# Interface mutations in a nanobody against a bacterial methylated-DNA–protein-cysteine methyltransferase

Target methyltransferase: MSSIFQSIHKLVAKIPPGRVATYGQIAAMLGVPGGARTVGWAMHGLPEGSEVPWHRVVGAGGLVRLPEFEGKAVQVILLRQEDVEVDGRGRIDLERFQWTAE

Starting nanobody: QVQLVESGGGMVQPGGSLRLSCAASGFLFDDSFLHWVRRAPGKGPEWVSTITSEGDDTYYADSVKGRFTISRDNAKNTLYLQMNSLKPEDTALYYCAKFRSGRNPYGGGNLYWGQGTQVTVSS

Numbering runs sequentially along each chain and follows no antibody scheme. None of these binders has been made or assayed, so all structures and binding effects are predictions.

The site has three parts. Binder CDR1 and CDR2 cover a target helix bearing Ala73, Val74, Val76 and Ile77. Binder framework residues Val37, Pro45 and Trp47 gather around target Phe69 in the preceding loop. CDR3 reaches across to target His44, Glu48 and Trp54.

## 1. Pro105Arg, Gly107Lys, Gly108Ile

In CDR3, Pro105 rests on target Trp54, Glu70 and Gly71, Gly107 shares a backbone hydrogen bond with target Leu46, and Gly108 has no steady partner. The mutant is predicted to impair binding severely, and the starting design stays. No reliable pose emerges, perhaps because the loop cannot accommodate three larger side chains.

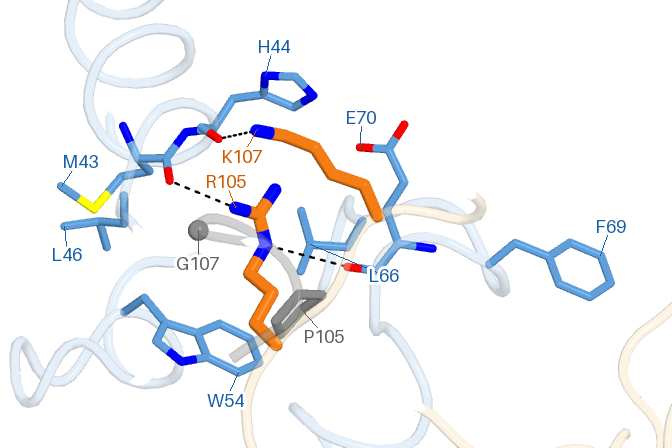
Pro105Arg and Gly107Lys near target Leu46, Trp54 and Glu70, with old side chains gray, new ones orange and target residues blue. Only one of the repeated predictions is pictured each time, with dashes for its possible hydrogen bonds; only those that persist from model to model count as bonds in the text.

## 2. Arg100Lys, Pro105Phe

Arg100 in CDR3 grazes target Glu48, while Pro105 lies against target Trp54. Computed binding goes down sharply. The binder has no dependable placement, so contacts cannot explain the loss, though proline may help shape this loop.

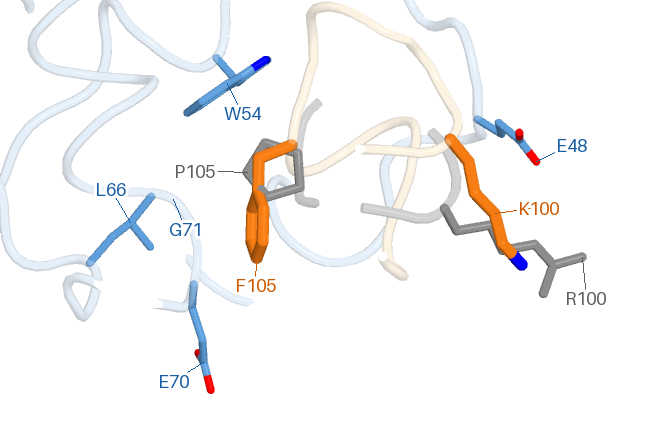
Pro105Phe and Arg100Lys with target Glu48, Trp54 and Glu70.

## 3. Thr52Ser, Gly108Ile

Thr52 in CDR2 sits against target Ile77, and Gly108 makes no lasting contact. This mutant comes out ahead in the prediction and becomes the best design so far. Ser52 only brushes target Ile77 and Gln81, and Ile108 finds no partner, but binder Phe33 now reaches Ile77. The smaller serine may make room for that ring, although neither mutation is tested alone.

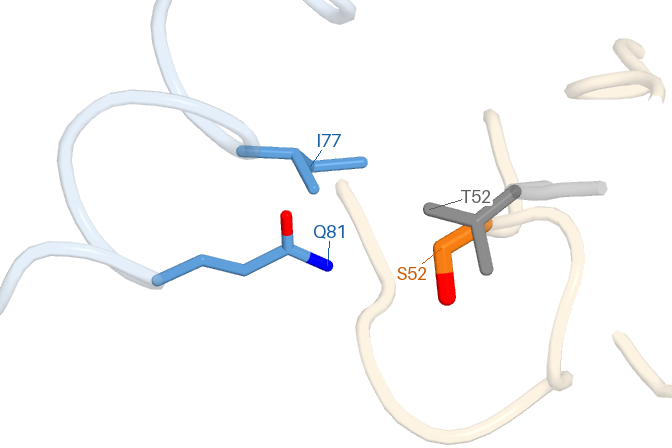
Thr52Ser beside target Ile77 and Gln81.

## 4. Phe33Leu, Asp57Lys, Asn104His

Phe33 in CDR1 covers target Val74, Ile77 and Leu78. Asp57 in CDR2 hydrogen-bonds to target Gln81, and Asn104 in CDR3 to the target Leu46 backbone. The mutations are predicted to destabilize the complex greatly. No trustworthy pose remains, possibly because all three CDRs are disturbed at once.

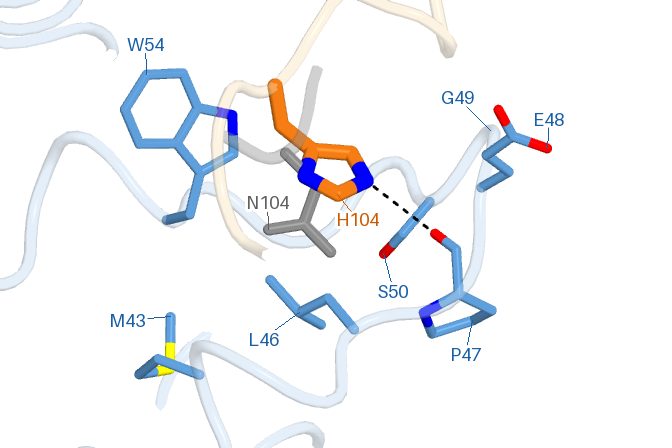
Asn104His among target Leu46, Glu48, Gly49 and Trp54.

## 5. Pro105Arg, Tyr106Pro, Gly107Lys

Pro105 touches target Trp54, Leu66, Glu70 and Gly71. Tyr106 lies on target Met43 and His44, and Gly107 skims that histidine. Computed binding goes up, and all three mutations are carried forward.

Arg105 hydrogen-bonds to target His44 and leans on Trp54, Pro106 fits against target Trp54, Gly71 and Val74, and Lys107 bonds to the His44 backbone. Binder Ile108 gains a backbone hydrogen bond with target Phe69. This sequence differs from mutant 1 only by Ser52 and Pro106, suggesting that the relocated proline lets the loop present both long side chains.

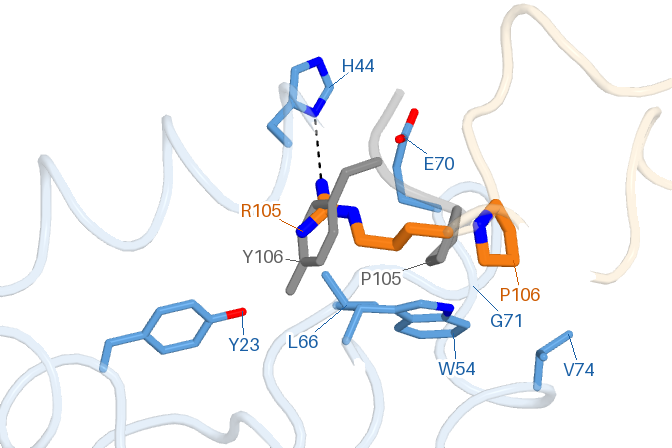
Tyr106Pro and Pro105Arg near target His44, Trp54 and Val74, with the old binder laid onto the new pose.

## 6. Phe33Met, Pro106Leu

Phe33 spans target Val74, Ile77 and Leu78, while Pro106 meets target Trp54, Gly71 and Val74. The mutant falls far behind in the prediction. Met33 keeps the same partners, but Leu106 retains only Gly71, and the pose shifts, taking binder Val37 and Pro45 off target Phe69. Losing the proline's rigidity is a plausible cause.

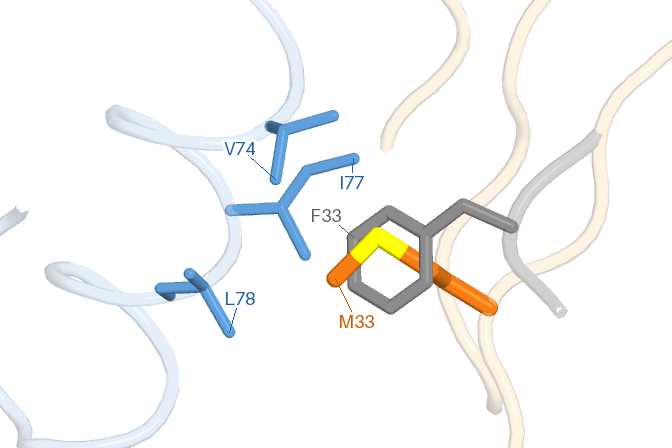
Phe33Met against target Val74, Ile77 and Leu78.

## 7. Phe99Val, Asn104Asp, Ile108Leu

In CDR3, Phe99 lightly touches target Phe69 and Val74, Asn104 contacts target Glu48 and Gly49, and the Ile108 backbone hydrogen-bonds to target Phe69 and Glu70. Together the mutations are predicted to impair binding. Val99 loses contact, Leu108 lacks both hydrogen bonds, and Asp104 puts a negative charge beside Glu48. Repulsion and looser anchoring may both contribute.

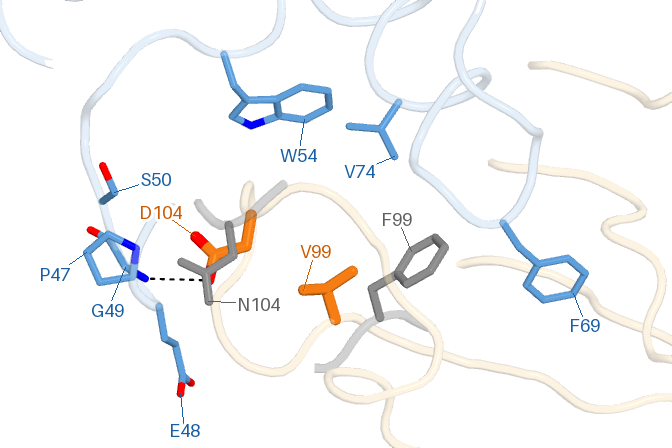
Asn104Asp and Phe99Val with target Glu48, Gly49, Phe69 and Val74.

## 8. Gly55Asp, Arg103Thr, Asn104Gly

Gly55 in CDR2 has no steady contact, Arg103 in CDR3 forms a salt bridge with target Glu51, and Asn104 bonds to the target Gly49 backbone. Computed binding is essentially unchanged, and the mutations are not kept. Asp55 stays free, while Thr103 and Gly104 merely graze the target, so the lost polar contacts seem dispensable.

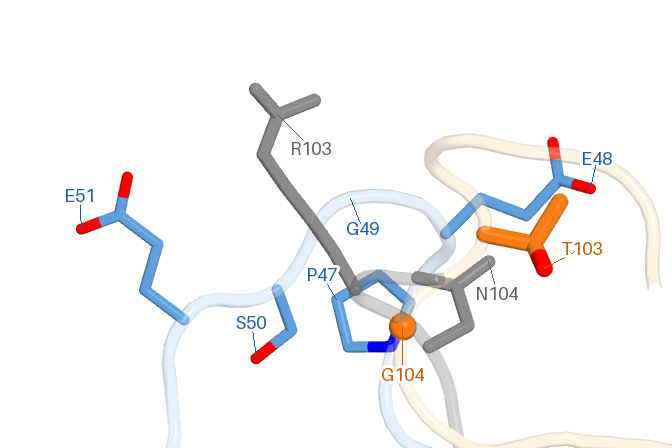
Asn104Gly and Arg103Thr along target Glu48, Gly49, Ser50 and Glu51.

## 9. Ser52Lys, Arg103His, Arg105Gln

Ser52 brushes target Ile77 and Gln81, Arg103 pairs with target Glu51, and Arg105 engages target His44 and Trp54. The mutant is predicted to destabilize the complex severely and yields no reliable pose. Because mutant 8 tolerates losing Arg103, crowding at position 52 or the loss of Arg105 seems the likelier cause.

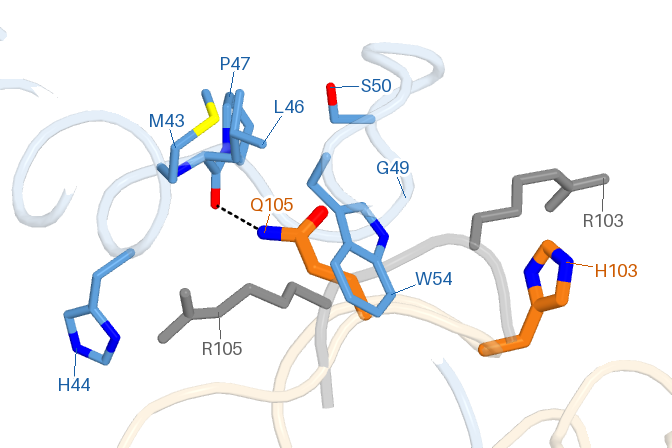
Arg105Gln and Arg103His near target His44, Gly49 and Trp54.

## 10. Tyr59Lys, Leu111Asp

Tyr59 in CDR2 covers target Ala73, Val76 and Ile77 and hydrogen-bonds to Glu68. Leu111 in CDR3 touches target Phe69. Computed binding drops steeply. Lys59 keeps the helix contacts but approaches the like-charged target Arg80, and Asp111 leaves Phe69. Both charges appear poorly suited to their surroundings.

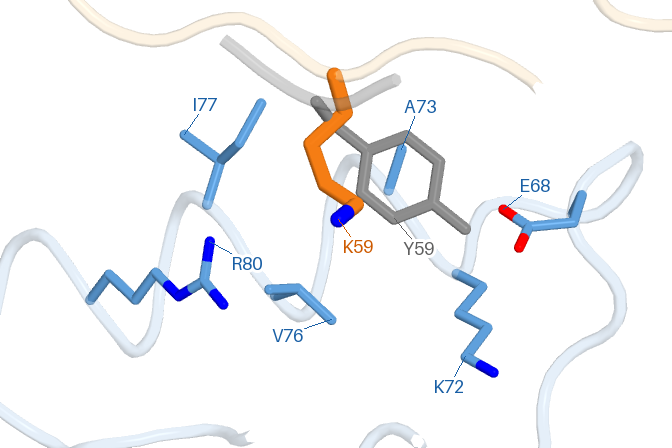
Tyr59Lys with target Glu68, Ala73, Val76, Ile77 and Arg80.

## 11. Phe99Ile, Arg105Tyr, Lys107His

Phe99 skims target Phe69 and Val74, while Arg105 and Lys107 both hydrogen-bond to target His44. This combination comes out far behind in the prediction. Tyr105 packs broadly against target Met43, His44, Trp54 and Leu66, and His107 bonds to His44. However, the hydrogen bonds from binder positions 59, 105 and 108 disappear, which may outweigh the added packing.

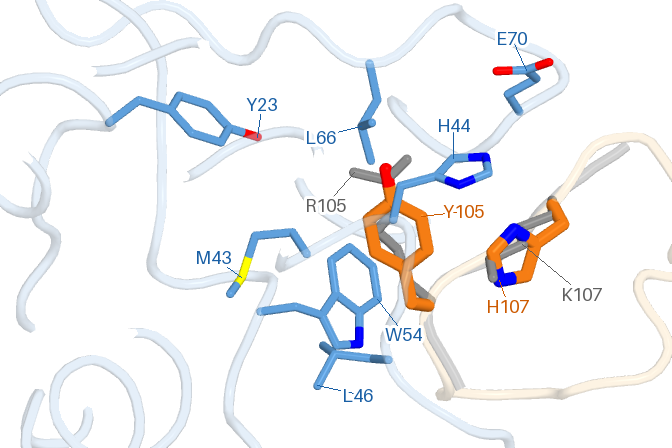
Arg105Tyr and Lys107His against target Met43, His44, Trp54 and Leu66.

## 12. Phe99Leu, Ser101Asp, Ile108Leu

Phe99 makes glancing contact with target Phe69 and Val74, as Ser101 does with target Glu48. Ile108 holds target Phe69 and Glu70. The mutations are predicted to impair binding greatly. Leu99 and Asp101 have no steady partners, and Leu108 touches Phe69 without the backbone hydrogen bonds. As in mutant 7, this hints that β-branched isoleucine helps position the backbone.

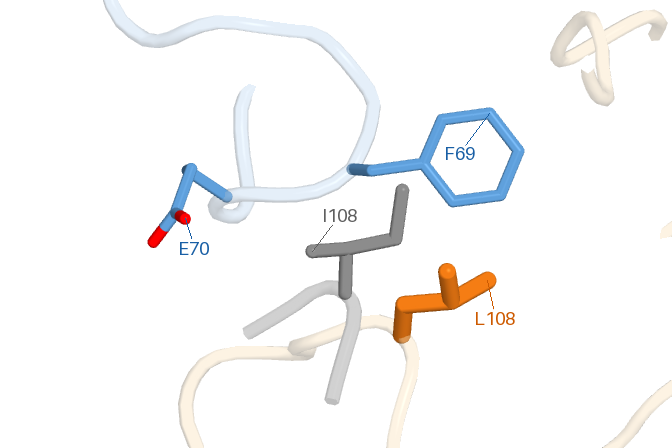
Ile108Leu beside target Phe69 and Glu70.

## 13. Phe33Leu, Arg100Lys, Arg105Pro

Phe33 lies across the target helix, Arg100 forms a salt bridge with target Glu48, and Arg105 contacts target His44 and Trp54. Computed binding goes down. Leu33 misses target Leu78, Lys100 loses the bridge, and Pro105 keeps only Trp54. Binder Ile108 also loses its hydrogen bonds, so the cost is probably shared.

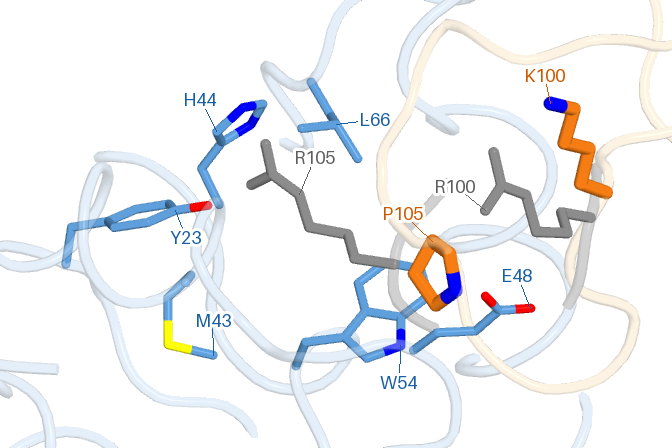
Arg105Pro and Arg100Lys with target His44, Glu48 and Trp54.

## 14. Thr58Ser, Tyr59Val, Phe99Tyr

Thr58 in CDR2 grazes target Ile77, Tyr59 covers the helix and bonds to target Glu68, and Phe99 just reaches target Phe69 and Val74. The mutant is predicted to stabilize the complex and becomes the best design so far.

Tyr99 hydrogen-bonds to the target Phe69 backbone, while binder Ile108 gives up its bond there. Val59 preserves the helix packing without the Glu68 bond, and Ser58 remains peripheral. Binder Asp57 trades its bond to target Gln81 for a salt bridge with Arg80. The new hydroxyl and the ion pair may both help, but no mutation is isolated.

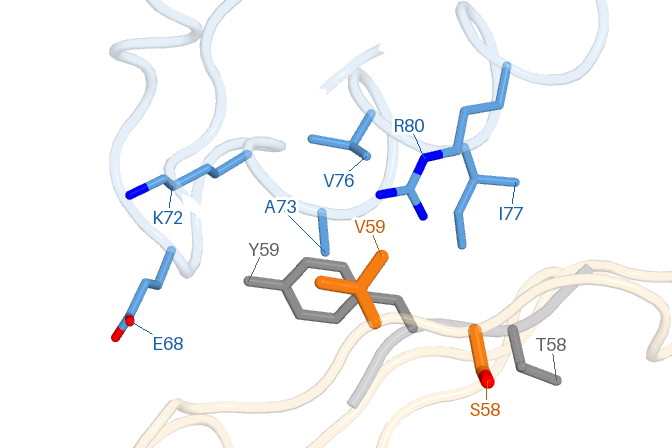
Tyr59Val and Thr58Ser near target Ala73, Val76, Ile77 and Arg80.

## 15. Phe33Val, Ser52Val

Phe33 rests on target Val74, Ile77 and Leu78, with binder Ser52 at the edge of that patch. Computed binding falls sharply. Val52 now packs against Ile77, but Val33 scarcely reaches Val74. Extra bulk at position 52 apparently cannot replace the ring.

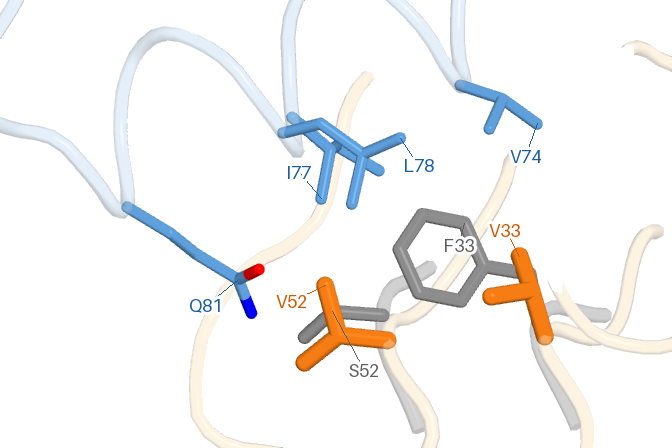
Phe33Val and Ser52Val facing target Val74, Ile77, Leu78 and Gln81.

## 16. Phe33Ile, Asp57Tyr

Phe33 covers the same patch, while Asp57 touches target Ile77 and pairs with Arg80. The mutant comes out behind in the prediction. Ile33 loses target Leu78, and Tyr57 lies on target Arg80 and Gln81, bonding to the Arg80 backbone. These contacts seem not to repay the lost salt bridge and shorter hydrophobic reach.

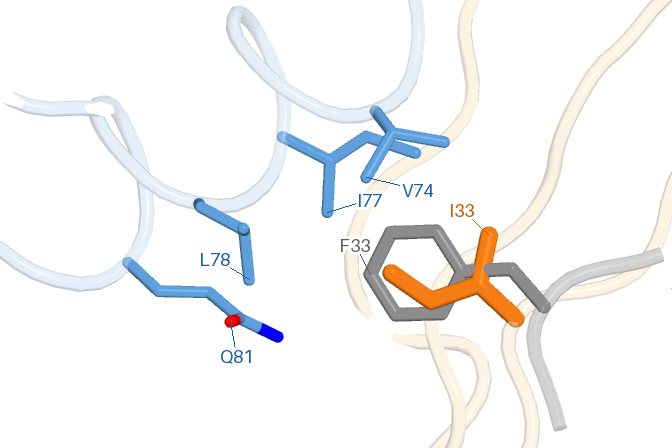
Phe33Ile beside target Val74, Ile77 and Leu78.

## 17. Thr50Ser, Val59Leu, Lys107Gln

Thr50 in CDR2 sits on target Ala73, Val59 on target Ala73, Val76 and Ile77, and Lys107 on target His44. The changes are predicted to destabilize the complex. Leu59 and Gln107 reproduce the old contacts, while Ser50 only brushes the helix. The missing methyl group may matter, but the contacts explain little.

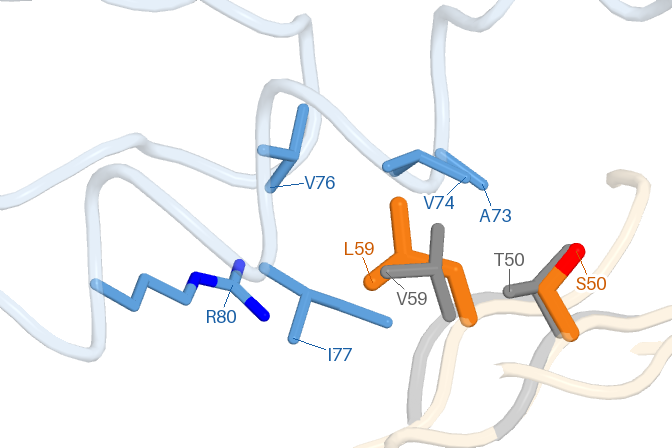
Val59Leu and Thr50Ser against target Ala73, Val76 and Ile77.

## 18. Arg105Phe, Pro106Ser, Lys107His

These three binder residues together cover target His44, Trp54, Leu66, Gly71 and Val74. Replacing them is predicted to impair binding severely. Phe105 keeps only Trp54, Ser106 grazes His44, and His107 has no steady partner. Binder Asn104 and Ile108 also lose hydrogen bonds, suggesting that the loop as a whole loses its fit.

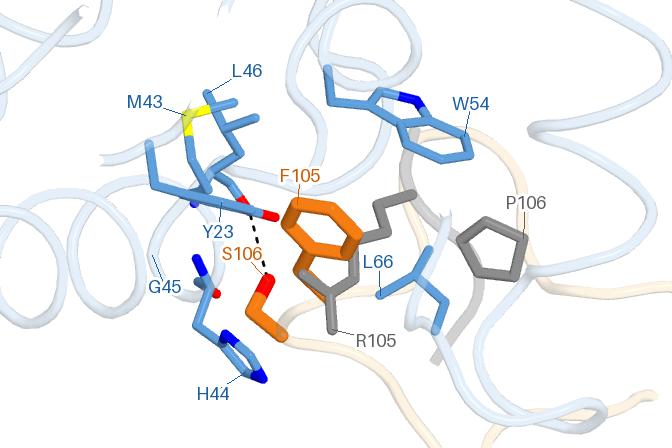
Arg105Phe and Pro106Ser near target His44, Trp54 and Leu66, with the old binder laid onto the new pose.

## 19. Phe33Val, Ser58Lys, Arg105Met

Phe33 packs along the target helix, Ser58 skims target Ile77 and Arg80, and Arg105 meets target His44, Trp54 and Leu66. Computed binding goes far down. Val33 retains only faint contacts, Lys58 brushes Arg80, and Met105 loses His44. Weakening two parts of the interface at once probably accounts for the drop.

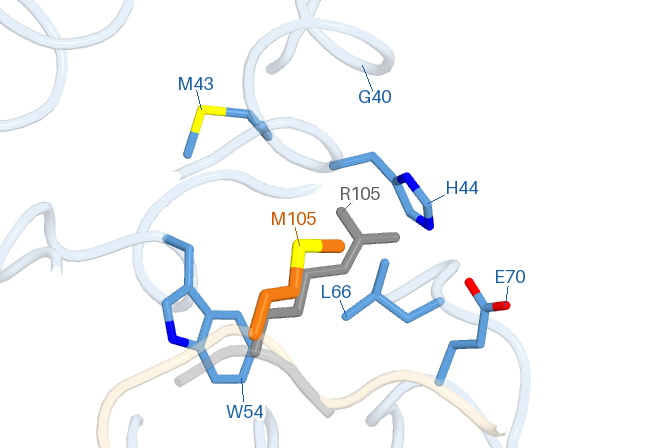
Arg105Met with target His44, Trp54 and Leu66.

## The resulting design and what the target favors

The best design overall is mutant 14: QVQLVESGGGMVQPGGSLRLSCAASGFLFDDSFLHWVRRAPGKGPEWVSTISSEGDDSVYADSVKGRFTISRDNAKNTLYLQMNSLKPEDTALYYCAKYRSGRNRPKIGNLYWGQGTQVTVSS

It carries Thr52Ser, Thr58Ser, Tyr59Val, Phe99Tyr, Pro105Arg, Tyr106Pro, Gly107Lys and Gly108Ile, and comes out far ahead of the starting design in the prediction, with a confidently modelled interface.

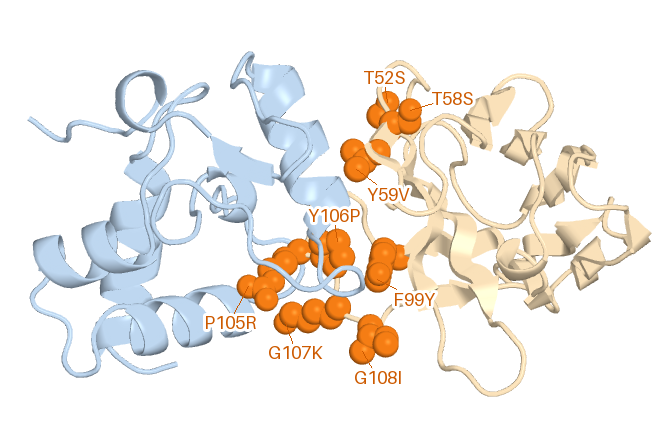
The whole final complex, with the target pale blue, the binder pale orange and side chains that differ from the start as orange spheres.

Every mutant combines changes, so preferences at single positions are inferences. On the target helix, the predictions favor an aromatic Phe33 spanning target Val74, Ile77 and Leu78, supported by compact packing from binder Thr50 and Val59. They also favor a small residue at binder position 52 and an acidic Asp57 opposite target Arg80.

Around target Phe69, they favor a hydrophobic enclosure of binder Val37, Pro45, Trp47, Ile108 and Leu111, with Tyr99 supplying a hydrogen bond to the target backbone. At target His44 and Trp54, they favor binder Arg105, Pro106 and Lys107 as a unit, with two long basic side chains flanking a rigid proline. Binder positions 55, 103 and 104 appear more tolerant.

The predictions disfavor aliphatic replacements for binder Phe33, leucine at position 108 and disruption of the 105–107 segment. They also argue against placing a positive charge beside target Arg80, or a negative one beside target Glu48 or Phe69.